An isoleucine with its backbone open to hydrogen bonding marks this site on the target, a bacterial cupin domain protein. The starting nanobody lays its CDR2 alongside that residue's strand, while CDR3 reaches a nearby hydrophobic surface. All structures and outcomes here are predictions, with no affinity measurements behind them.

Target: MSAAYLHIADLCREAQPPENGILSRTIYQDDRIKAVLFGFAAGQELSEHTASTPATLQFLSGEATLLLGEDEKPAGPGTFVQMGAGLKHAIHAKTPTVMLLLLHKDKA

Starting nanobody: QLQLVESGGGLVQAGGSMRLSCAASGSISDYFMGWHRQAPGKQRELVAAIEGNSLIYDDSVKGRFTISRDNTKNTVYLQMNSLKVEDTAVYYCARSKSFFEKPDYWGQGTQVTVSS

A model of the two together, with the target as the first chain:
Amino acid sequence: MSAAYLHIADLCREAQPPENGILSRTIYQDDRIKAVLFGFAAGQELSEHTASTPATLQFLSGEATLLLGEDEKPAGPGTFVQMGAGLKHAIHAKTPTVMLLLLHKDKA
Amino acid sequence: QLQLVESGGGLVQAGGSMRLSCAASGSISDYFMGWHRQAPGKQRELVAAIEGNSLIYDDSVKGRFTISRDNTKNTVYLQMNSLKVEDTAVYYCARSKSFFEKPDYWGQGTQVTVSS
């Protein structure tokens, strides 16, 4: 029978920031959530935008700058962000950076 | 309304190369442009994307696929090298405002079949 869970001991070992660009890897997906692991090369960014659904960011390694609404925040290992729908946001990696993104598919 | 038209698909042997094109009927320069693929029985998945100077690749195509864009022709390209049977899918061009949004426009798709 299939396992009832997905276990990944260390997400940082599942993503290696590339020398250039951004690598993405979907590590889990079901009807309610999509989990994507990002590896950013230094200087890479996901540019400013709003999203129609909530999203969760969990930074795992490296250093980045976040735009959250009008606020600029540093991000590093351990930084957690829960964003509501409609919030302006951008992510700029200062060093090679690993980030987990959770996209929420279901609205109550 | 924006139209996206993919071309360049077909049959290729494993290890071969193929270049897909996506012609847009309007400007794509300020948008997140992506190539997605859907294999039989699977969900559509992002393969590569471009926005500004940022290039995003799914890990499964790292080092084999290259996305590029010609804003003067409103065209996005996907160069696919070292093709594997697992790359067999319908490939779709899509436009989004960001990675966080689902695409607001899709092409009709082009079939890529990789034979062993």

Numbering is sequential along each chain and follows no antibody scheme. Substitutions are always in the binder, and each mutant is built on and compared with the incumbent, the best design so far.

## Positions 55 and 99

Binder Leu55 pairs backbones with target Ile22, and binder Phe99 touches target Val36, Phe38 and Leu101. Would Leu55Trp+Phe99Tyr bind more weakly than the starting design, or more strongly?

Prediction: More strongly, most likely, and both substitutions carry forward. Trp55 keeps the pairing, lies against target Asn20 and Gly21, and adds a backbone hydrogen bond to target Gln44. Tyr99 loses target Val36. The broad indole may explain the gain, but neither substitution is tested alone.

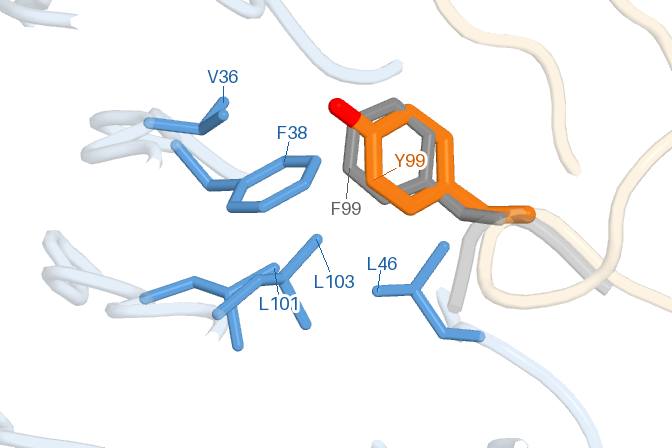
Phe99Tyr, with the old side chain gray, the new one orange, and target residues including Val36, Phe38 and Leu101 blue. Here and below, any dashes link polar atoms that lie close in one sampled model; the text follows the consensus of the predictions, so the two can differ.

## Position 54

Binder Ser54 hydrogen-bonds to the backbone of target Glu45. Does Ser54Thr represent an improvement in binding?

Prediction: No, a regression. Thr54 keeps that bond and touches target Ile22 and Glu45, but the binder loses contacts with target Gln44 and Leu46. The extra methyl may nudge its neighbours out of place.

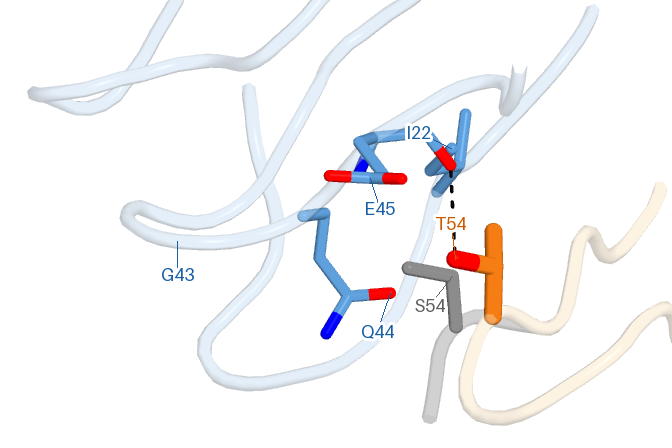
Ser54Thr beside target Ile22, Gln44 and Glu45.

## Positions 101 and 102

In the incumbent, Glu101 only grazes target Thr50, Ala51 and Ser52, and binder Lys102 has no lasting contact. Does Glu101Asn+Lys102Pro damage the interface?

Prediction: No, it likely benefits binding, and both substitutions are kept. Asn101 hydrogen-bonds to the backbone of target Thr50, while Pro102 brushes target Ser52. A short, neutral amide may suit this target loop, and proline may stiffen CDR3, but their shares cannot be separated.

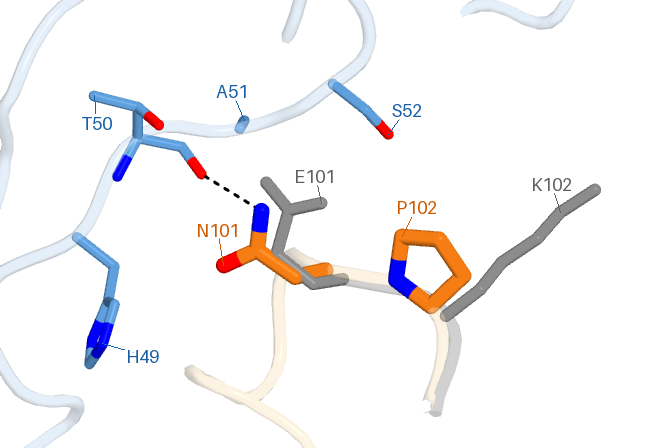
Glu101Asn+Lys102Pro near target Thr50, Ala51 and Ser52.

## Position 97

Binder Lys97 rests against target His49 and bonds to it through its own backbone. Is Lys97Ser a better binder, a worse binder, or equivalent?

Prediction: Equivalent, so Lys97 stays. Serine hardly reaches target His49, but binder Phe100 picks up target His49 and Leu57, and binder Asn101 bonds to the backbone of target Ser52. These gains may offset the loss.

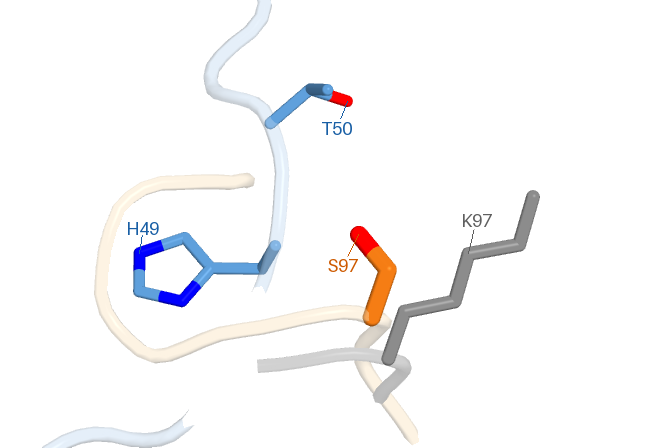
Lys97Ser beside target His49 and Thr50.

## Positions 98 and 99

Binder Ser98 touches target His49, and binder Tyr99 sits against target Phe38 and Leu101. Any binding penalty from Ser98His+Tyr99Trp?

Prediction: Yes, a penalty. His98 adds contacts, including a hydrogen bond to target His89, and Trp99 extends to target Leu46, Ile91 and Met99. Yet the binder's backbone bonds to target Gln44 and His49 disappear. The larger rings may win their contacts by disturbing the fit elsewhere.

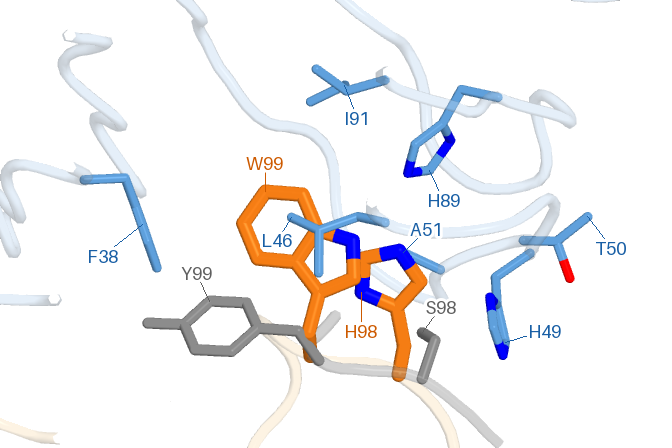
Ser98His+Tyr99Trp among target Phe38, Leu46, His49, His89 and Ile91.

## Positions 55 and 101

Binder Trp55 engages target Asn20, Gly21, Ile22 and Gln44, while binder Asn101 bonds to target Thr50. Would Trp55Pro+Asn101Glu be a weaker binder than the incumbent, or a stronger one?

Prediction: Weaker, most likely. Pro55 keeps target Gly21 and Ile22 but loses Asn20 and Gln44, and Glu101 shifts to target Ala51 and Ser52. Proline's smaller surface and missing backbone NH may be costly, though glutamate could also contribute.

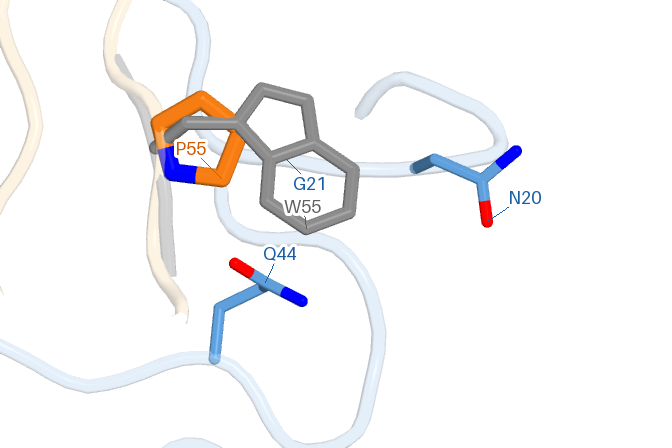
Trp55Pro beside target Asn20, Gly21 and Gln44.

## Positions 55 and 101, with leucine

Binder Trp55 covers target Asn20 and Gly21, and binder Asn101 holds the backbone of target Thr50. Does Trp55Leu+Asn101Glu, which restores both starting residues, improve binding?

Prediction: No, a regression. Leu55 retains only the backbone pairing with target Ile22, and Glu101 again bonds to target Ser52. Those bonds apparently cannot replace what tryptophan and asparagine supply together.

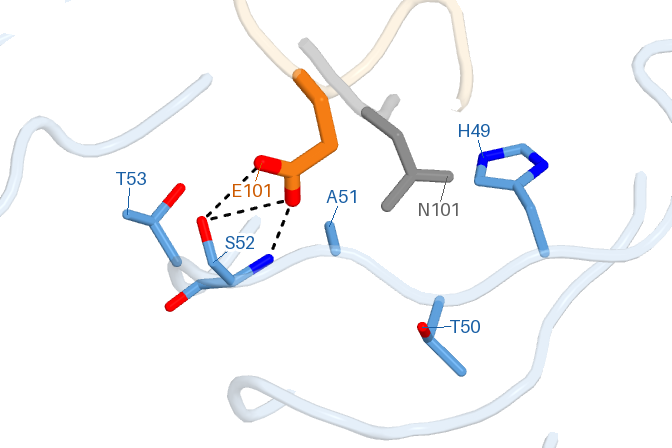
Asn101Glu alongside target Thr50, Ala51 and Ser52.

## Positions 57 and 98

Binder Tyr57 pairs its backbone with target Ile22 and Ser24, and binder Ser98 meets target His49. Does Tyr57Ile+Ser98Arg damage the interface?

Prediction: Yes, binding likely suffers. Ile57 preserves the pairing but drops a further bond to target Ser24, and Arg98 finds no new partner. Binder Lys97 also loses its bond to target His49. Arginine may be too bulky here, although its effect is not isolated.

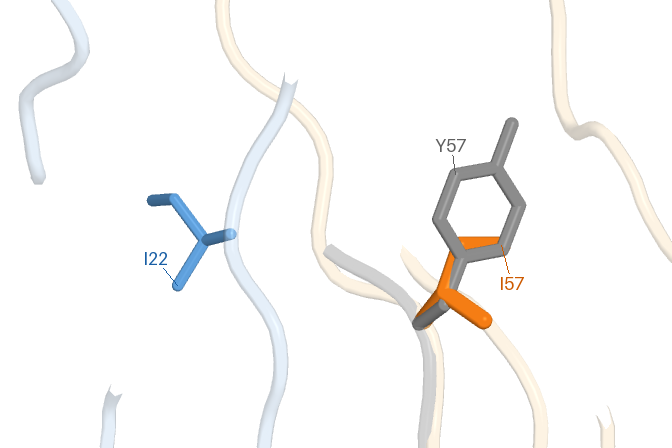
Tyr57Ile next to target Ile22.

## Positions 98 and 100

Binder Ser98 contacts target His49, while binder Phe100 nestles among target Leu46, Ala51, His89 and Leu101. Is Ser98Asn+Phe100Leu better, worse, or equivalent?

Prediction: A far worse binder. Asn98 adds a bond to the backbone of target Thr50, and Leu100 trades target Leu46 for Leu103. Hydrogen bonds to target Ser47 and Gln44 vanish. Leucine may fill this hollow less well than a flat ring, though the larger residue at 98 may share the blame.

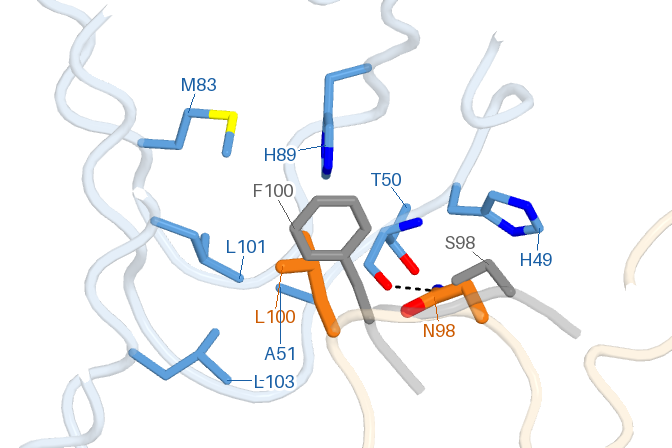
Ser98Asn+Phe100Leu among target His49, Thr50, His89, Leu101 and Leu103.

## Position 53

The backbone of binder Asn53 hydrogen-bonds to target Gln44. Any binding penalty from Asn53Lys?

Prediction: None, and no bonus either, so Asn53 stays. Lys53 only skims target Gln44, while binder Glu51 gains a bond to the backbone of target Ser47. The side chain at 53 probably contributes little directly.

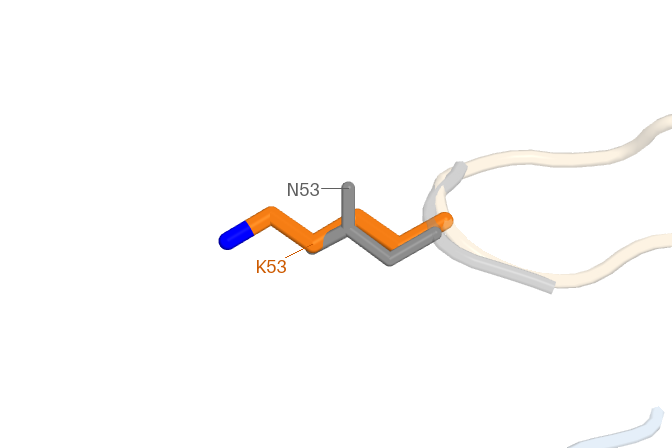
Asn53Lys, with no target residue close enough to be drawn.

## Position 57, with tryptophan

Binder Tyr57 holds target Ile22 and Ser24 through its backbone. Would Tyr57Trp bind more weakly than the incumbent, or more strongly?

Prediction: Probably neither; they are roughly equal, and the incumbent stands. Trp57 keeps the bonds and spreads over target Pro18, Asn20, Gly21, Ile22 and Leu23. That added surface brings no evident benefit, suggesting that this position works mainly through its backbone.

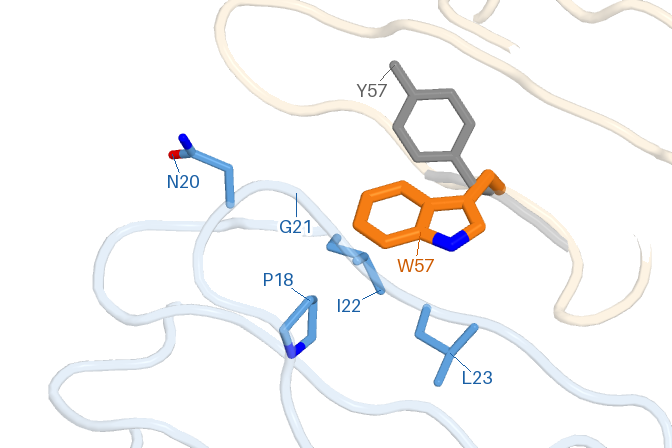
Tyr57Trp beside target Pro18, Asn20, Gly21, Ile22 and Leu23.

## Position 57, with threonine

Binder Tyr57 pairs with target Ile22 and Ser24, with no steady contact from its ring. Does Tyr57Thr represent an improvement in binding?

Prediction: Yes, an improvement, and Thr57 joins the incumbent. The pairing persists and binder Ser54 now touches target Gln44, although some contacts with target Leu23, Ser24 and His49 lapse. The contacts do not explain the gain. Threonine's preference for extended strands may help.

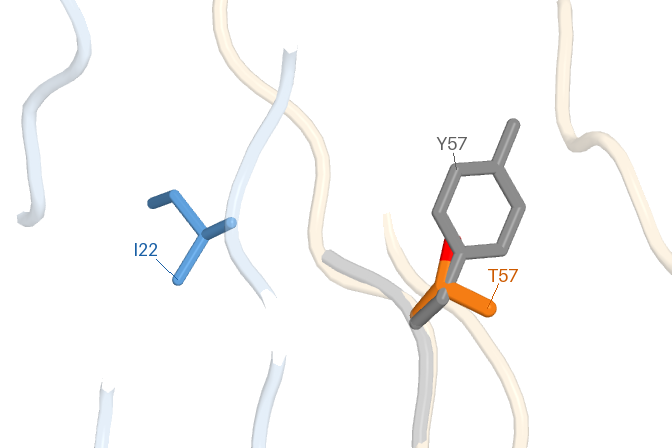
Tyr57Thr next to target Ile22.

## Positions 55 and 57

Binder Trp55 meets target Asn20, Gly21, Ile22 and Gln44, and binder Thr57 pairs with target Ile22 and Ser24. Does Trp55Leu+Thr57Tyr harm the interface?

Prediction: Yes, binding likely suffers greatly. The backbone pairing survives, but Leu55 loses target Asn20, Gly21 and Gln44. The drop seems larger than undoing Tyr57Thr alone would explain, which suggests that Trp55 matters in its own right.

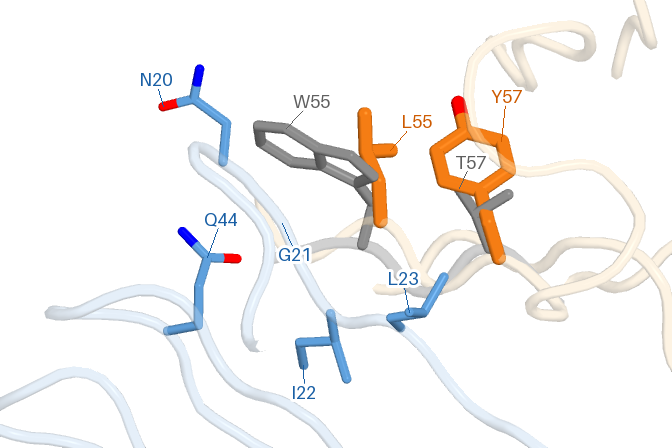
Trp55Leu+Thr57Tyr near target Asn20, Gly21, Ile22 and Gln44.

## Positions 98 and 99 again

Binder Ser98 now touches target Glu48, while binder Tyr99 still lies against target Phe38 and Leu101. Is Ser98Tyr+Tyr99Thr better, worse, or equivalent?

Prediction: A far worse binder. Tyr98 meets target His49, but Thr99 leaves both hydrophobic partners and scarcely reaches target Leu46. Threonine is probably too short for this surface, and a ring one position earlier seems unable to compensate.

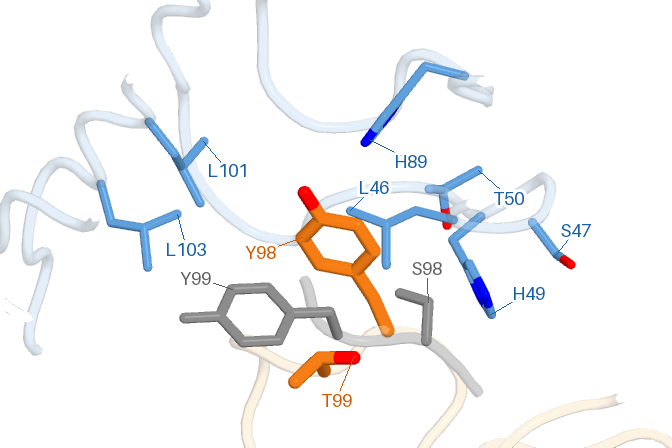
Ser98Tyr+Tyr99Thr among target Leu46, His49 and Leu101.

## Positions 55 and 101, alongside Thr57

Binder Trp55 still covers target Asn20 and Gly21, and binder Asn101 still bonds to target Thr50. Any binding penalty from Trp55Pro+Asn101Glu now that the binder carries Thr57?

Prediction: Yes, a penalty. Pro55 again lacks the contacts with target Asn20 and Gln44, and Glu101 moves to target Ala51 and Ser52. The pair's cost appears to persist with either tyrosine or threonine at 57.

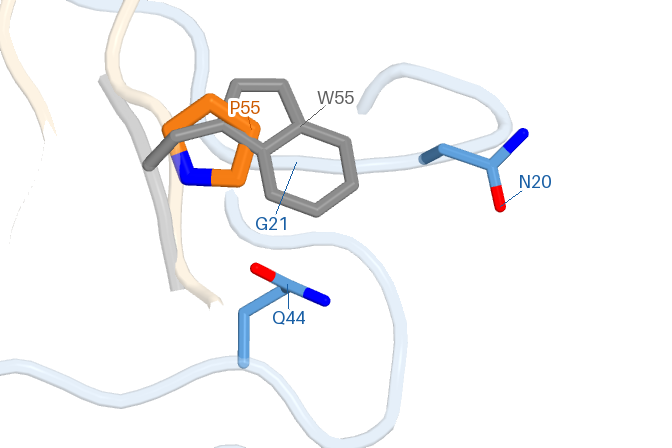
Trp55Pro near target Asn20, Gly21 and Gln44.

## Positions 56 and 101

Binder Ile56 leans on target Ile22 and Leu46, and binder Asn101 bonds to target Thr50. Would Ile56Leu+Asn101Glu make binding weaker or stronger?

Prediction: Weaker, most likely. Leu56 keeps target Ile22 but exchanges Leu46 for Ser24 and Phe38, while Glu101 bonds to target Ala51 and Ser52. Leucine branches farther from the backbone and may suit the strand less well, though either substitution could be responsible.

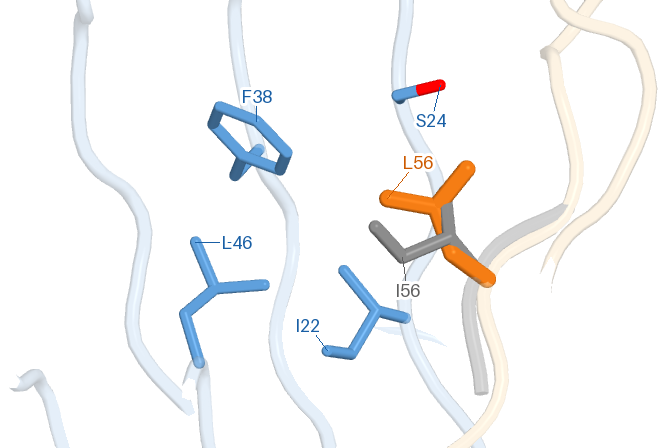
Ile56Leu among target Ile22, Ser24, Phe38 and Leu46.

## Positions 53 and 56

Binder Asn53 now only brushes target Gln44, while binder Ile56 bridges target Ile22 and Leu46. Does Asn53Asp+Ile56Leu improve binding?

Prediction: No, a regression. Asp53 stays peripheral, and Leu56 again swaps target Leu46 for Ser24 and Phe38. A second setback with leucine points to a preference for isoleucine, although the new negative charge cannot be ruled out as a cause.

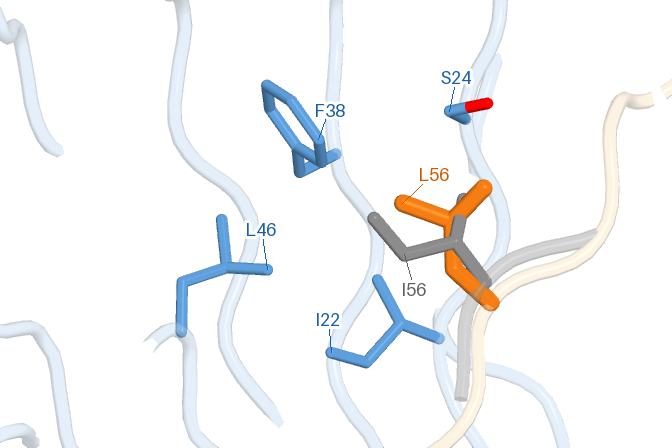
Ile56Leu with target Ile22, Ser24, Phe38 and Leu46.

## Positions 99 and 102

Binder Tyr99 contacts target Phe38 and Leu101, and binder Pro102 grazes target Ser52. Does Tyr99Phe+Pro102Trp damage the interface?

Prediction: Yes, binding likely suffers. Phe99 keeps both partners and adds target Val36, while Trp102 finds no stable partner. The contacts offer little explanation. Losing proline's rigidity, tyrosine's hydroxyl or both may matter.

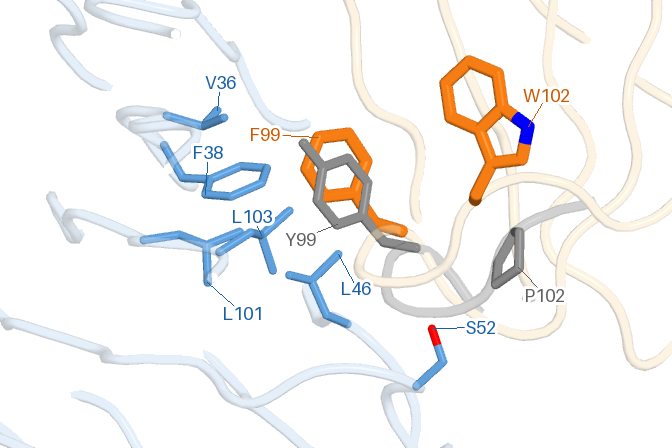
Tyr99Phe+Pro102Trp with target Val36, Phe38, Ser52 and Leu101.

## Positions 55 and 98

Binder Trp55 engages target Asn20, Gly21, Ile22 and Gln44, and binder Ser98 touches target Glu48. Is Trp55Tyr+Ser98Arg better, worse, or equivalent?

Prediction: A far worse binder. Tyr55 preserves tryptophan's contacts, and Arg98 stretches along target Ser47, Glu48 and His49, bonding to the Glu48 backbone. However, binder Tyr99 loses target Leu101. Arginine may pull the neighbouring ring out of position, though the smaller ring at 55 could also contribute.

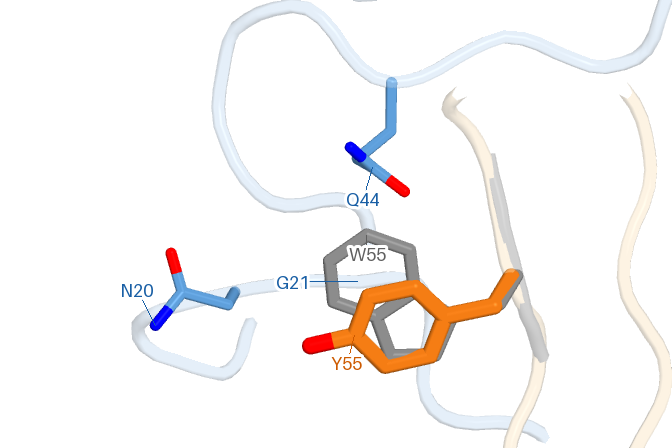
Trp55Tyr beside target Asn20, Gly21 and Gln44.

## What does this target want from a binder?

The best design carries Leu55Trp+Tyr57Thr+Phe99Tyr+Glu101Asn+Lys102Pro. It is predicted to bind far better than the starting nanobody, and its interface is modelled with confidence.

Final nanobody: QLQLVESGGGLVQAGGSMRLSCAASGSISDYFMGWHRQAPGKQRELVAAIEGNSWITDDSVKGRFTISRDNTKNTVYLQMNSLKVEDTAVYYCARSKSYFNPPDYWGQGTQVTVSS

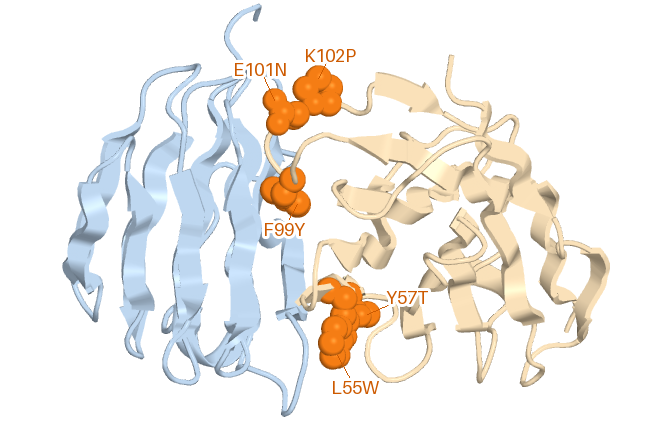
The whole final complex, with the target pale blue, the binder pale orange and the side chains that differ from the start as orange spheres.

The predictions favor a binder strand that pairs with target Ile22 and Ser24 through the backbones of binder positions 55, 57 and 59. Along it, they favor tryptophan at 55 to cover target Asn20 and Gly21, isoleucine at 56 to bridge target Ile22 and Leu46, and threonine at 57. A small serine at 54 bonds to the backbone of target Glu45. The preferences at 54 and 57 come from single substitutions, while the others are inferred from pairs.

In CDR3, where the evidence also comes from pairs, the predictions favor aromatic rings at 99 and 100: tyrosine against target Phe38 and Leu101, and phenylalanine against target His89, Leu101 and Leu103. Around these rings they favor a small serine at 98, a neutral asparagine at 101 bonding to the backbone of target Thr50, and proline at 102.

They argue against threonine at 54, smaller residues at 55, leucine at 56, larger residues at 98, loss of either CDR3 ring, and glutamate at 101. Extra contact alone is a poor guide, since several mutants touch more of the target with no gain in predicted binding.